The target is the putative NAD(P)H-dependent FMN-containing oxidoreductase YwqN, from bacteria.

Target sequence: MAKNVLVILGSPRRKGNSATLAAQIAKGAKSTKAKVETIFLQGKSIAPCRACDICRKAKSKGCAIRDDMQELYPKVIHADALVIASPVYWFNMSAQAKIFMDRLHGLPAYKEDALMGKRIAIAMSFGGEDPFDSGCVNALRSFQDAFAYKESILVGMVYGSTEAAGEIAVNEKLMREAFELGKKLVSG

Starting binder: MEESEDDEEEELEELIRLIVDAFVNGDLTYEEFQEMRQALKRADDPADRIAVLRDFADEKLYPRRR

This is the structural model for those sequences.
């Protein structure tokens, strides 16, 4: 059976640099016949978690917020792998990506341990010379800690520095690394 | 000699990824990471930055028990 990969784009720009990295990961996954679906979060109506915990009550039917996240819960559960792509905004992931991550609090109401064993790839773009002062490492650590807590498998991370949208594609070594990450994501 | 810049760039990229992976996986304390960042900020040119990262990796990462 073909693996299913869900790509989550946290950039407010569909053609931004982090989305370009994610597209290259998707190409790698597709080269091994995985099926890939891409979600552009900025194009969705997803509200922040309200901390109501209705999703955690006995006999819960899930998250009480009736928005576009409702269609994403089954997609996350069904996916064999997740790719989460985001620019570094203000020393961490984008607000769009963070809202998505927070709303994963509702997953247990649909499937206990839905993230356990799920394979994860992270793609990030940032400004500046290195990932240490840009805050990229803070975002990467946040993803690592969250997914380790849920016992997911962080297969790999690709990240790079750019200034203009689409500019990251000229970094041929990084593009090859992203492609290989996509292959690795679904092989294991 | 002509390939020294390409070799240094490759080494720099490898050192960065090694240190990022170590930090992300919790193999470094916050204090160790901050010491590296401060030393890196004081490095003025590419060769000094590579030396900082190499010394840090040698001291904290390659020998896992120091």
């Amino acid at each position: 059976m073909a693996k299913n990969v869900l790509v989550i784009l946290g950039s407010p720009r569909r053609k931004g640099n982090s989305a370009t990295l994610a597209a290259q990961i998707a190409k790698g996954a597709k080269s091994t016949k995985a099926k890939v679906e891409t979600i552009f979060l900025q194009g969705k109506s997803i509200a922040p978690c309200r901390a109501c915990d209705i999703c955690r009550k006995a006999k819960s039917k899930g998250c009480a917020i009736r928005d576009d996240m409702q269609e994403l819960y089954p997609k996350v559960i069904h996916a064999d792998a997740l790719v989460i792509a985001s620019p570094v905004y203000w020393f961490n992931m984008s607000a769009q990506a963070k809202i998505f991550m927070d709303r994963l609090h509702g997953l247990p109401a649909y499937k206990e341990d839905a993230l356990m064993g799920k394979r994860i790839a992270i793609a990030m773009s940032f400004g500046g010379e290195d990932p240490f002062d840009s805050g990229c490492v803070n975002a990467l650590r946040s993803f690592q800690d969250a997914f380790a807590y849920k016992e997911s498998i962080l297969v790999g991370m690709v990240y790079g520095s750019t200034e203009a949208a689409g500019e990251i594609a000229v970094n041929e070594k990084l593009m090859r690394e992203a492609f290989e990450l996509g292959k690795k994501l679904v092989s294991g | 000699m002509e390939e020294s810049e390409d070799d240094e760039e490759e080494e720099l990229e490898e050192l960065i990824r090694l240190i990022v992976d170590a930090f992300v996986n919790g193999d470094l304390t916050y204090e160790e990471f901050q010491e590296m960042r401060q030393a890196l900020k004081r490095a003025d040119d590419p060769a000094d930055r590579i030396a900082v990262l190499r010394d840090f990796a040698d001291e904290k990462l390659y020998p896992r028990r120091r």

All structures and binding effects described here come from computer prediction, not laboratory measurement.

## Mutant 1

The binder's Phe23 rests against target Val137 and hydrogen-bonds through backbone to Arg141. Its Arg37 pairs with target Asp133, and its Leu40 touches target Phe132. Should Phe23Leu, Arg37Glu and Leu40Met together be avoided?

Result: Yes, predicted binding drops sharply. No reliable complex emerges, but Glu37 may be repelled by Asp133.

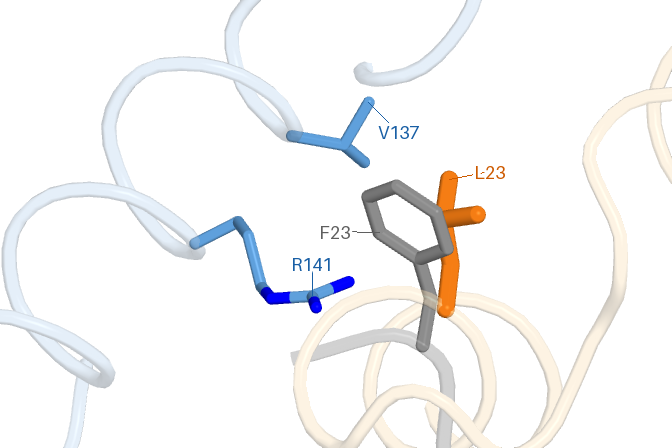
Phe23Leu beside target Val137 and Arg141, with the old side chain gray, the new one orange and target residues blue. Here and below, any dashes link polar atoms that lie close in one sampled model; the text follows the consensus of the predictions, so the two can differ.

## Mutant 2

Binder Arg17 forms a salt bridge with target Glu177, and binder Phe33 touches target Phe132 and Val137. What do Arg17Lys and Phe33Leu do to binding?

Result: They enhance predicted binding, making this the best design so far. Lys17 keeps the bridge but nears target Lys173, Leu33 retains only Phe132, and binder Leu40 leaves that ring. These contacts don't explain the gain.

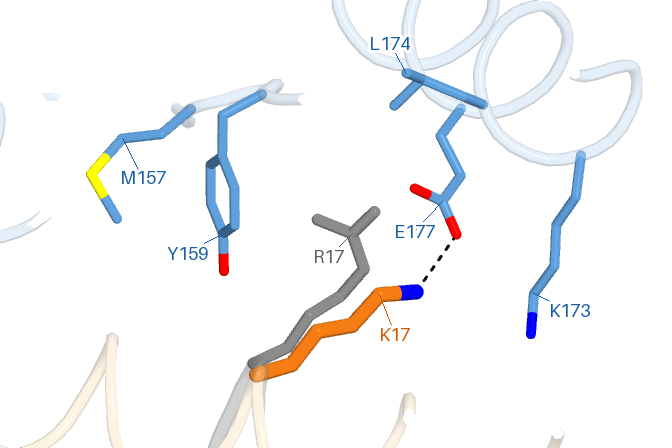
Arg17Lys with target Lys173 and Glu177.

## Mutant 3

Binder Val20 nestles among target Pro131, Phe132, Val137 and Tyr159, and binder Ile19 touches Phe132. Gly26 and Lys41 graze target Arg141 and Asp133, respectively. Do Ile19Leu, Val20Phe, Gly26Asp and Lys41Asn compromise binding?

Result: Yes, predicted binding suffers badly, with no dependable pose. Phenylalanine may be too bulky for valine's enclosed site.

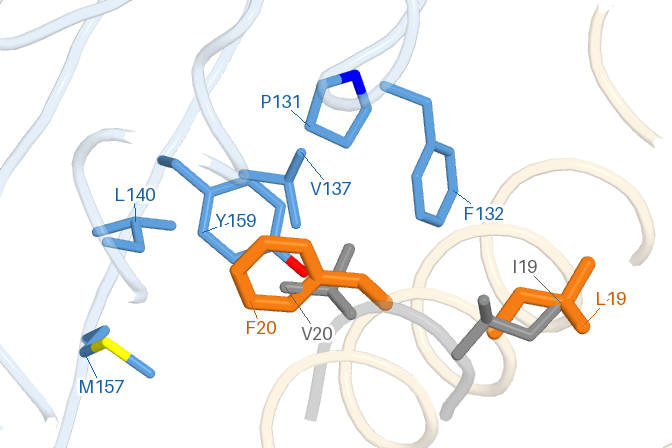
Val20Phe and Ile19Leu with target Pro131, Phe132, Val137 and Tyr159.

## Mutant 4

Should we avoid Val20Ala, Leu28Val and Leu40Ala? Beyond Val20's four partners, little is involved: Leu28 has no steady partner, and Leu40 brushes target Asp130.

Result: Yes, computed binding falls steeply. Ala20 loses target Pro131 and Val137, probably underfilling the site. The binder gains polar contacts elsewhere but loses salt bridges to Lys173 and Glu177.

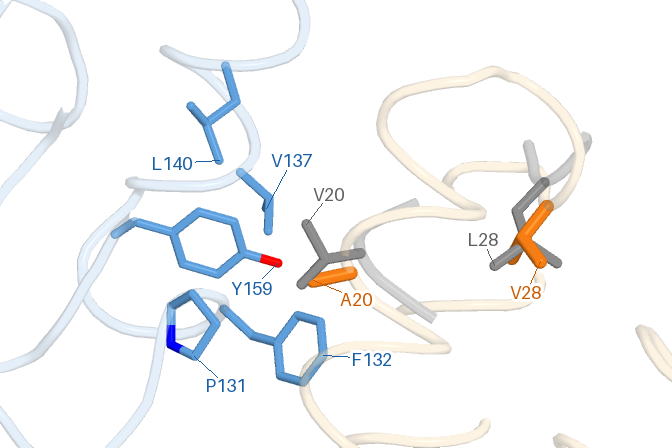
Val20Ala and Leu28Val with target Pro131, Phe132, Val137 and Tyr159.

## Mutant 5

Binder Leu12 makes no lasting contact, and Asn25 just reaches target Gln144. How do Leu12Phe and Asn25Phe affect binding?

Result: They improve modelled binding, and both are kept. Phe25 lies against target Gln144 and Leu154 while Phe12 finds no steady partner, so added nonpolar contact at 25 is the likelier cause.

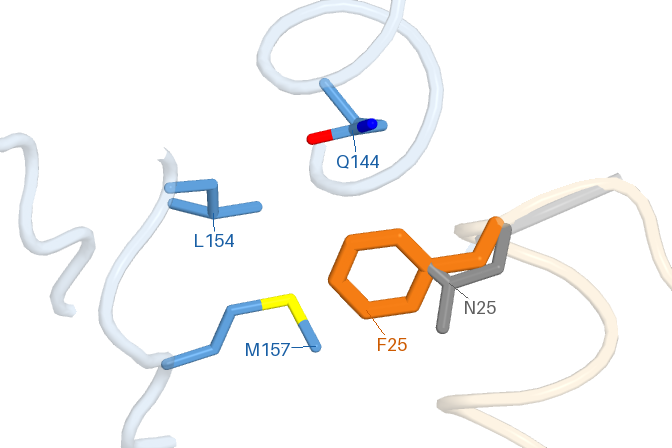
Asn25Phe with target Gln144 and Leu154.

## Mutant 6

Binder Ile19, Met36 and Arg37 all touch target Phe132, and Arg37 also bridges to Asp133. Phe25 covers target Gln144 and Leu154. Do Ile19Met, Phe25Arg, Met36Arg and Arg37Glu weaken binding?

Result: Yes, greatly, in the prediction. Met19 holds its contact, but both new arginines lose theirs, and Glu37 faces target Asp130 and Asp133. Lost packing and charge repulsion probably add up.

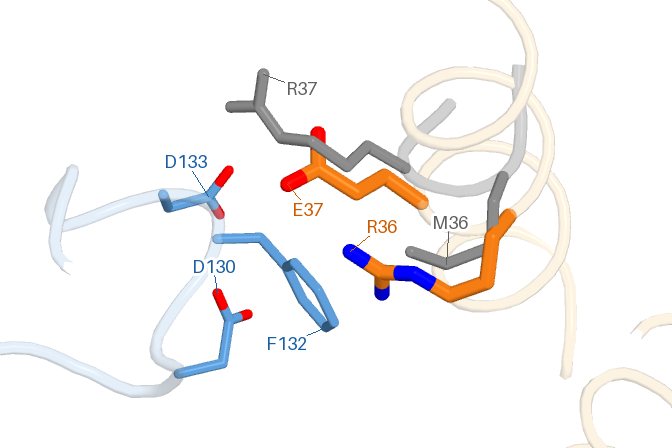
Arg37Glu and Met36Arg with target Asp130, Phe132 and Asp133.

## Mutant 7

Binder Glu13 pairs with target Lys173, Ile16 touches target Pro131 and Phe132, and Leu33 and Arg37 flank Phe132. Should Glu13Asn, Ile16Met, Leu33Phe and Arg37His be avoided?

Result: Yes, expected binding drops. Packing survives, but Asn13 loses its partner and His37 hydrogen-bonds to target Asp133 in place of a salt bridge. Fewer charge pairs may be the cost.

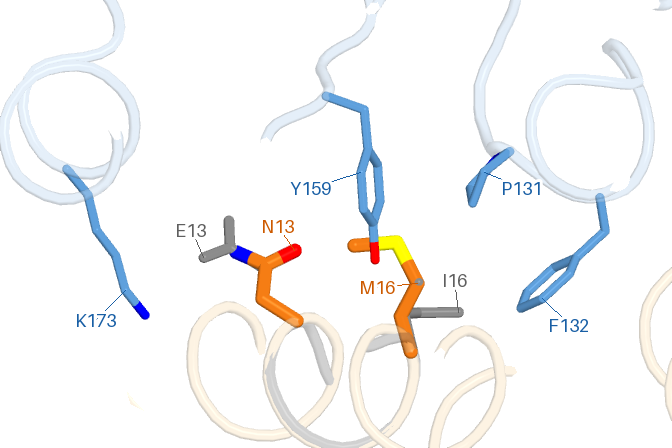
Ile16Met and Glu13Asn with target Pro131, Phe132 and Lys173.

## Mutant 8

Binder Asp21 skims target Met157, Phe23 lies against target Val137 and Arg141, Arg37 bridges to target Asp133, and Leu40 has no steady partner. What do Asp21Ser, Phe23Tyr, Arg37Asn and Leu40Lys do?

Result: They strengthen predicted binding, and all four carry forward. Tyr23 adds a hydrogen bond to target Asn138, and Asn37 makes one to Asp133. Lys40 touches Phe132 and pairs with Asp130, which may offset the bridge lost at 37.

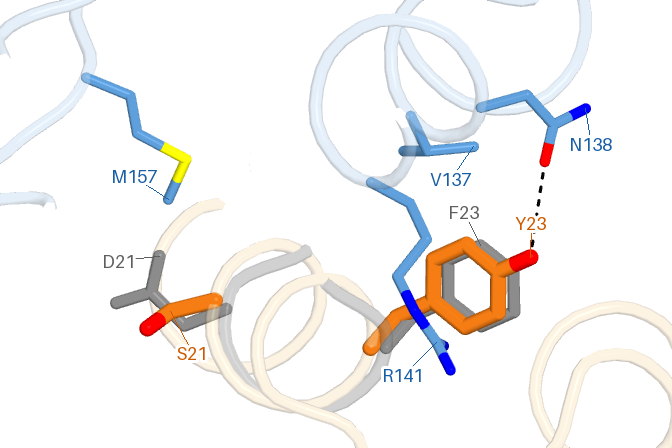
Phe23Tyr and Asp21Ser with target Val137, Asn138, Arg141 and Met157.

## Mutant 9

Binder Glu10 and Leu28 lightly touch target Lys173 and Arg141, respectively, while Phe25 rests on target Gln144 and Leu154. Do Glu10Tyr, Phe25Ile and Leu28Glu compromise binding?

Result: Yes, predicted binding is severely compromised. Without a trustworthy pose, losing the ring at 25 is only a suspect.

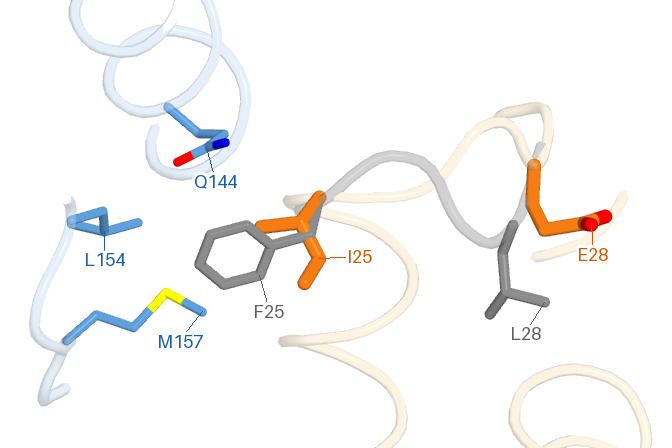
Phe25Ile and Leu28Glu with target Gln144, Leu154 and Met157.

## Mutant 10

Binder Val24 fits among target Leu140, Arg141, Gln144 and Met157, while Lys17 and Lys41 pair with target Glu177 and Asp133. Should Lys17Tyr, Val24Leu and Lys41Arg be avoided?

Result: As a set, yes: modelled binding drops a long way. Arg41 keeps its bridge, but Tyr17 trades its own for contact with target Tyr159. Binder Val20 loses Pro131 and Glu13 loses Lys173, so the larger Leu24 may shift the first helix.

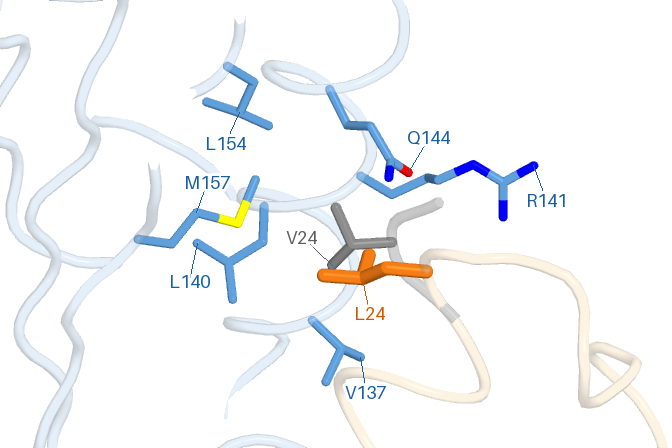
Val24Leu with target Leu140, Arg141, Gln144 and Met157.

## Mutant 11

Binder Glu14 pairs with target Lys173 but sits near Glu177, and Tyr30 grazes target Asn138. What effect do Glu14Lys and Tyr30Gln have?

Result: They leave predicted binding about unchanged and are not kept. Neither new residue holds a contact. Losing an attraction and a repulsion together may cancel out.

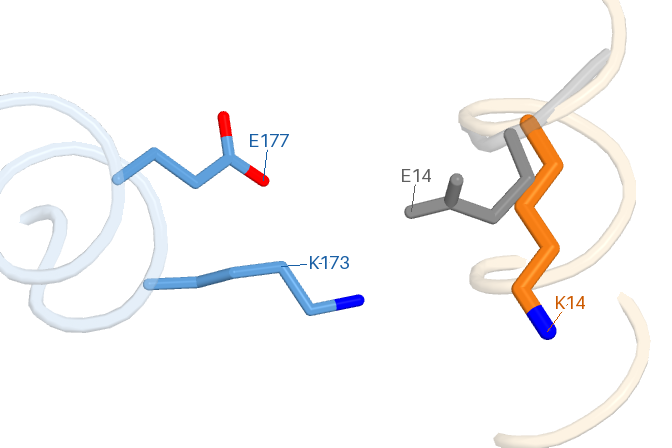
Glu14Lys with target Lys173 and Glu177.

## Mutant 12

Binder Glu10 brushes target Lys173, and Leu33 touches target Phe132. Do Glu10Gln and Leu33Ile harm binding?

Result: No, computed binding is essentially intact, though the best design so far stays. Binder Lys40 slips off Phe132, but Ile33 still touches it, suggesting a similar nonpolar side chain will serve.

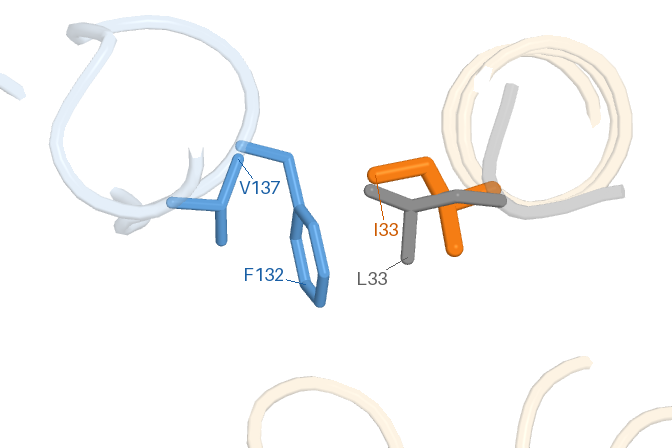
Leu33Ile with target Phe132 and Val137.

## Mutant 13

Should we avoid Ser21Tyr and Leu33Ser, where the old residues skim target Met157 and lean on target Phe132, respectively?

Result: Yes, predicted binding declines. Tyr21 gains nothing, Ser33 scarcely reaches Phe132, and Lys40 leaves it. Serine is probably too small and polar to cover the ring.

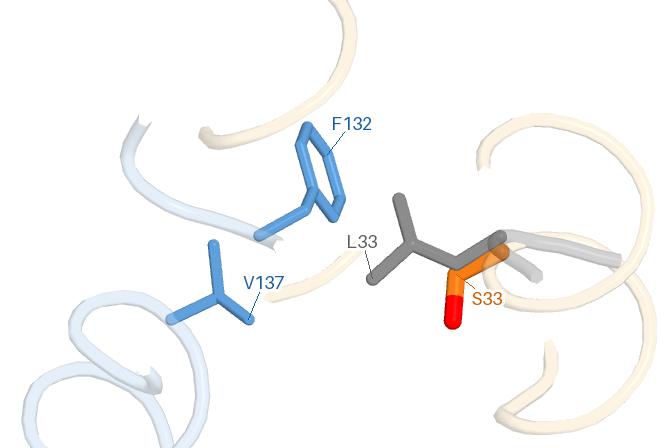
Leu33Ser with target Phe132 and Val137.

## Mutant 14

Binder Tyr23 engages target Val137, Asn138 and Arg141, and Gly26 grazes Arg141. Phe25 covers target Gln144 and Leu154, and Asn37 hydrogen-bonds to target Asp133. What do Tyr23Ile, Phe25Trp, Gly26Glu and Asn37Leu do?

Result: They greatly impair predicted binding, leaving no credible pose. Ile23 and Leu37 cannot make side-chain hydrogen bonds, which may contribute.

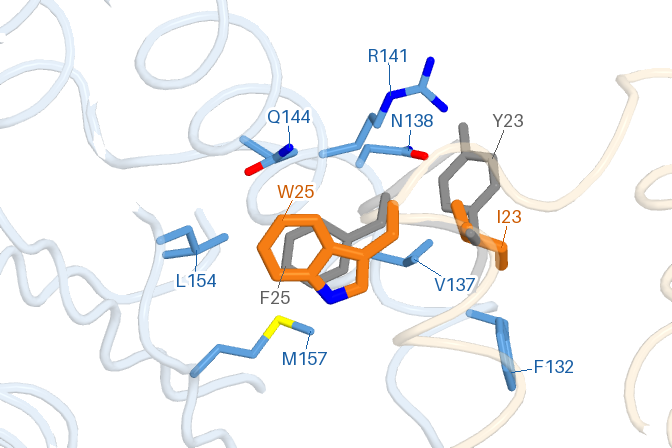
Tyr23Ile and Phe25Trp with target Val137, Asn138, Arg141, Gln144 and Leu154.

## Mutant 15

Binder Ile19 touches target Phe132, and Tyr30 just reaches target Asn138. Do Ile19Trp and Tyr30Leu compromise binding?

Result: Yes, modelled binding weakens. Trp19 still meets Phe132, and Leu30 loses only a faint contact. Tryptophan may crowd the site, but the contacts leave the cause open.

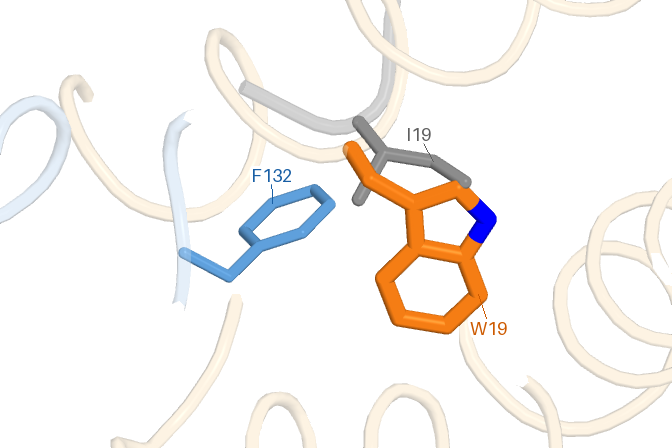
Ile19Trp with target Phe132.

## Mutant 16

Binder Ile16 touches target Pro131 and Phe132, Gln34 has no steady partner, and Lys41 pairs with target Asp133. Should Ile16Ala, Gln34Tyr and Lys41Arg be avoided?

Result: No, they boost predicted binding and are kept. Ala16 retains only Phe132, Tyr34 finds no partner, and Arg41 keeps the bridge. Binder Glu13 loses Lys173, but Phe12 reaches target Asp130 and Lys40 adds a bridge to Asp133. Perhaps the smaller alanine lets the binder settle differently.

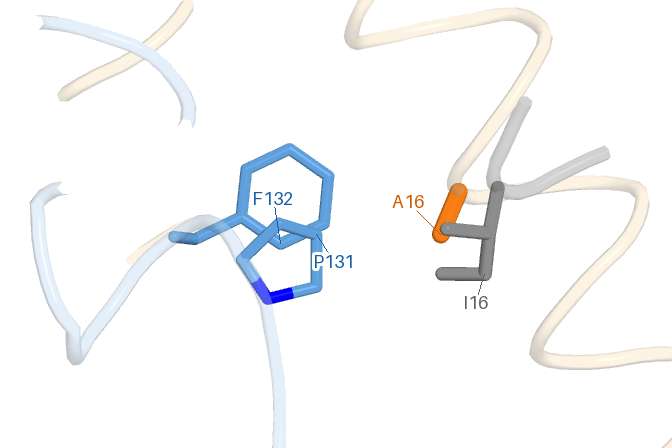
Ile16Ala with target Pro131 and Phe132.

## Mutant 17

Binder Glu10 now pairs with target Lys173, Val20 and Val24 each touch four target residues, and Phe25 covers target Gln144 and Leu154. What do Glu10Ile, Val20Ala, Val24Leu and Phe25Lys do?

Result: They sharply reduce expected binding. Ile10 and Lys25 lose their partners, Ala20 keeps only target Phe132, and Leu24 loses Met157. A poorer fit along the first helix is the likely reason.

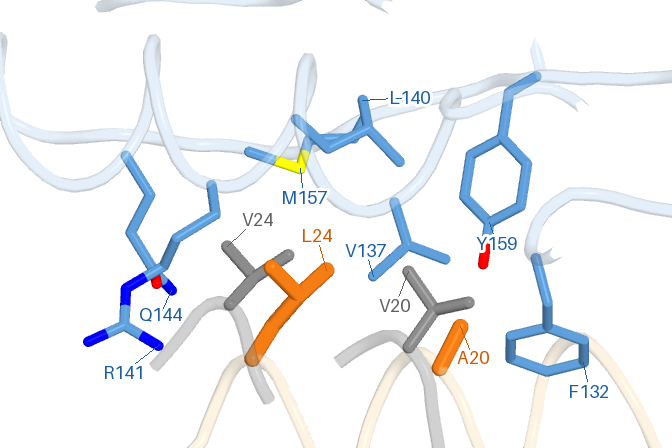
Val24Leu and Val20Ala with target Phe132, Val137, Leu140, Met157 and Tyr159.

## What the target wants

The best design overall is mutant 16, predicted to bind far better than the start, with a confidently modelled interface.

Final binder: MEESEDDEEEEFEELAKLIVSAYVFGDLTYEELYEMNQAKRRADDPADRIAVLRDFADEKLYPRRR

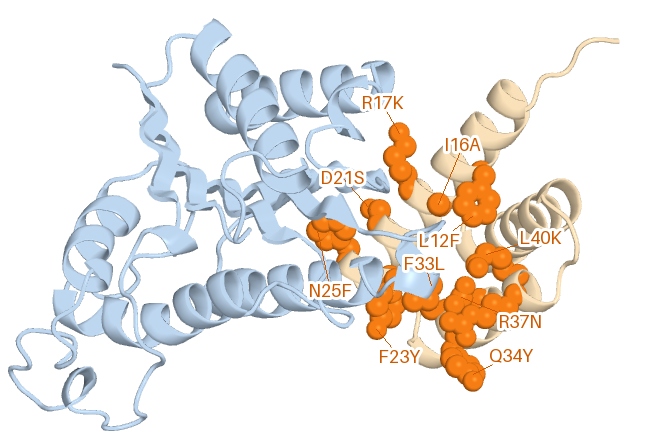
The final complex, with the target pale blue, the binder pale orange and side chains that differ from the start as orange spheres.

The predictions favor a closely fitted nonpolar core, though mutations always came in groups, so individual preferences are inferred. The binder's first helix carries Val20 among target Pro131, Phe132, Val137 and Tyr159, and Val24 among target Leu140, Arg141, Gln144 and Met157. Tyrosine at 23 suits target Val137 and Arg141, and phenylalanine at 25 suits Gln144 and Leu154. Binder Ala16, Ile19, Met36 and leucine or isoleucine at 33 surround target Phe132.

At the edges, the predictions favor complementary polar groups. Binder Lys40 and Arg41, with the hydrogen-bonding Asn37, meet the acidic patch of target Asp130 and Asp133. Binder Lys17 pairs with target Glu177, while the glutamates at 10 and 14 that face Lys173 appear replaceable.

The predictions argue against resizing either core valine, replacing Phe25, giving up the ring at 23, and placing tryptophan at 19, serine at 33, arginine at 36 or an acid at 37.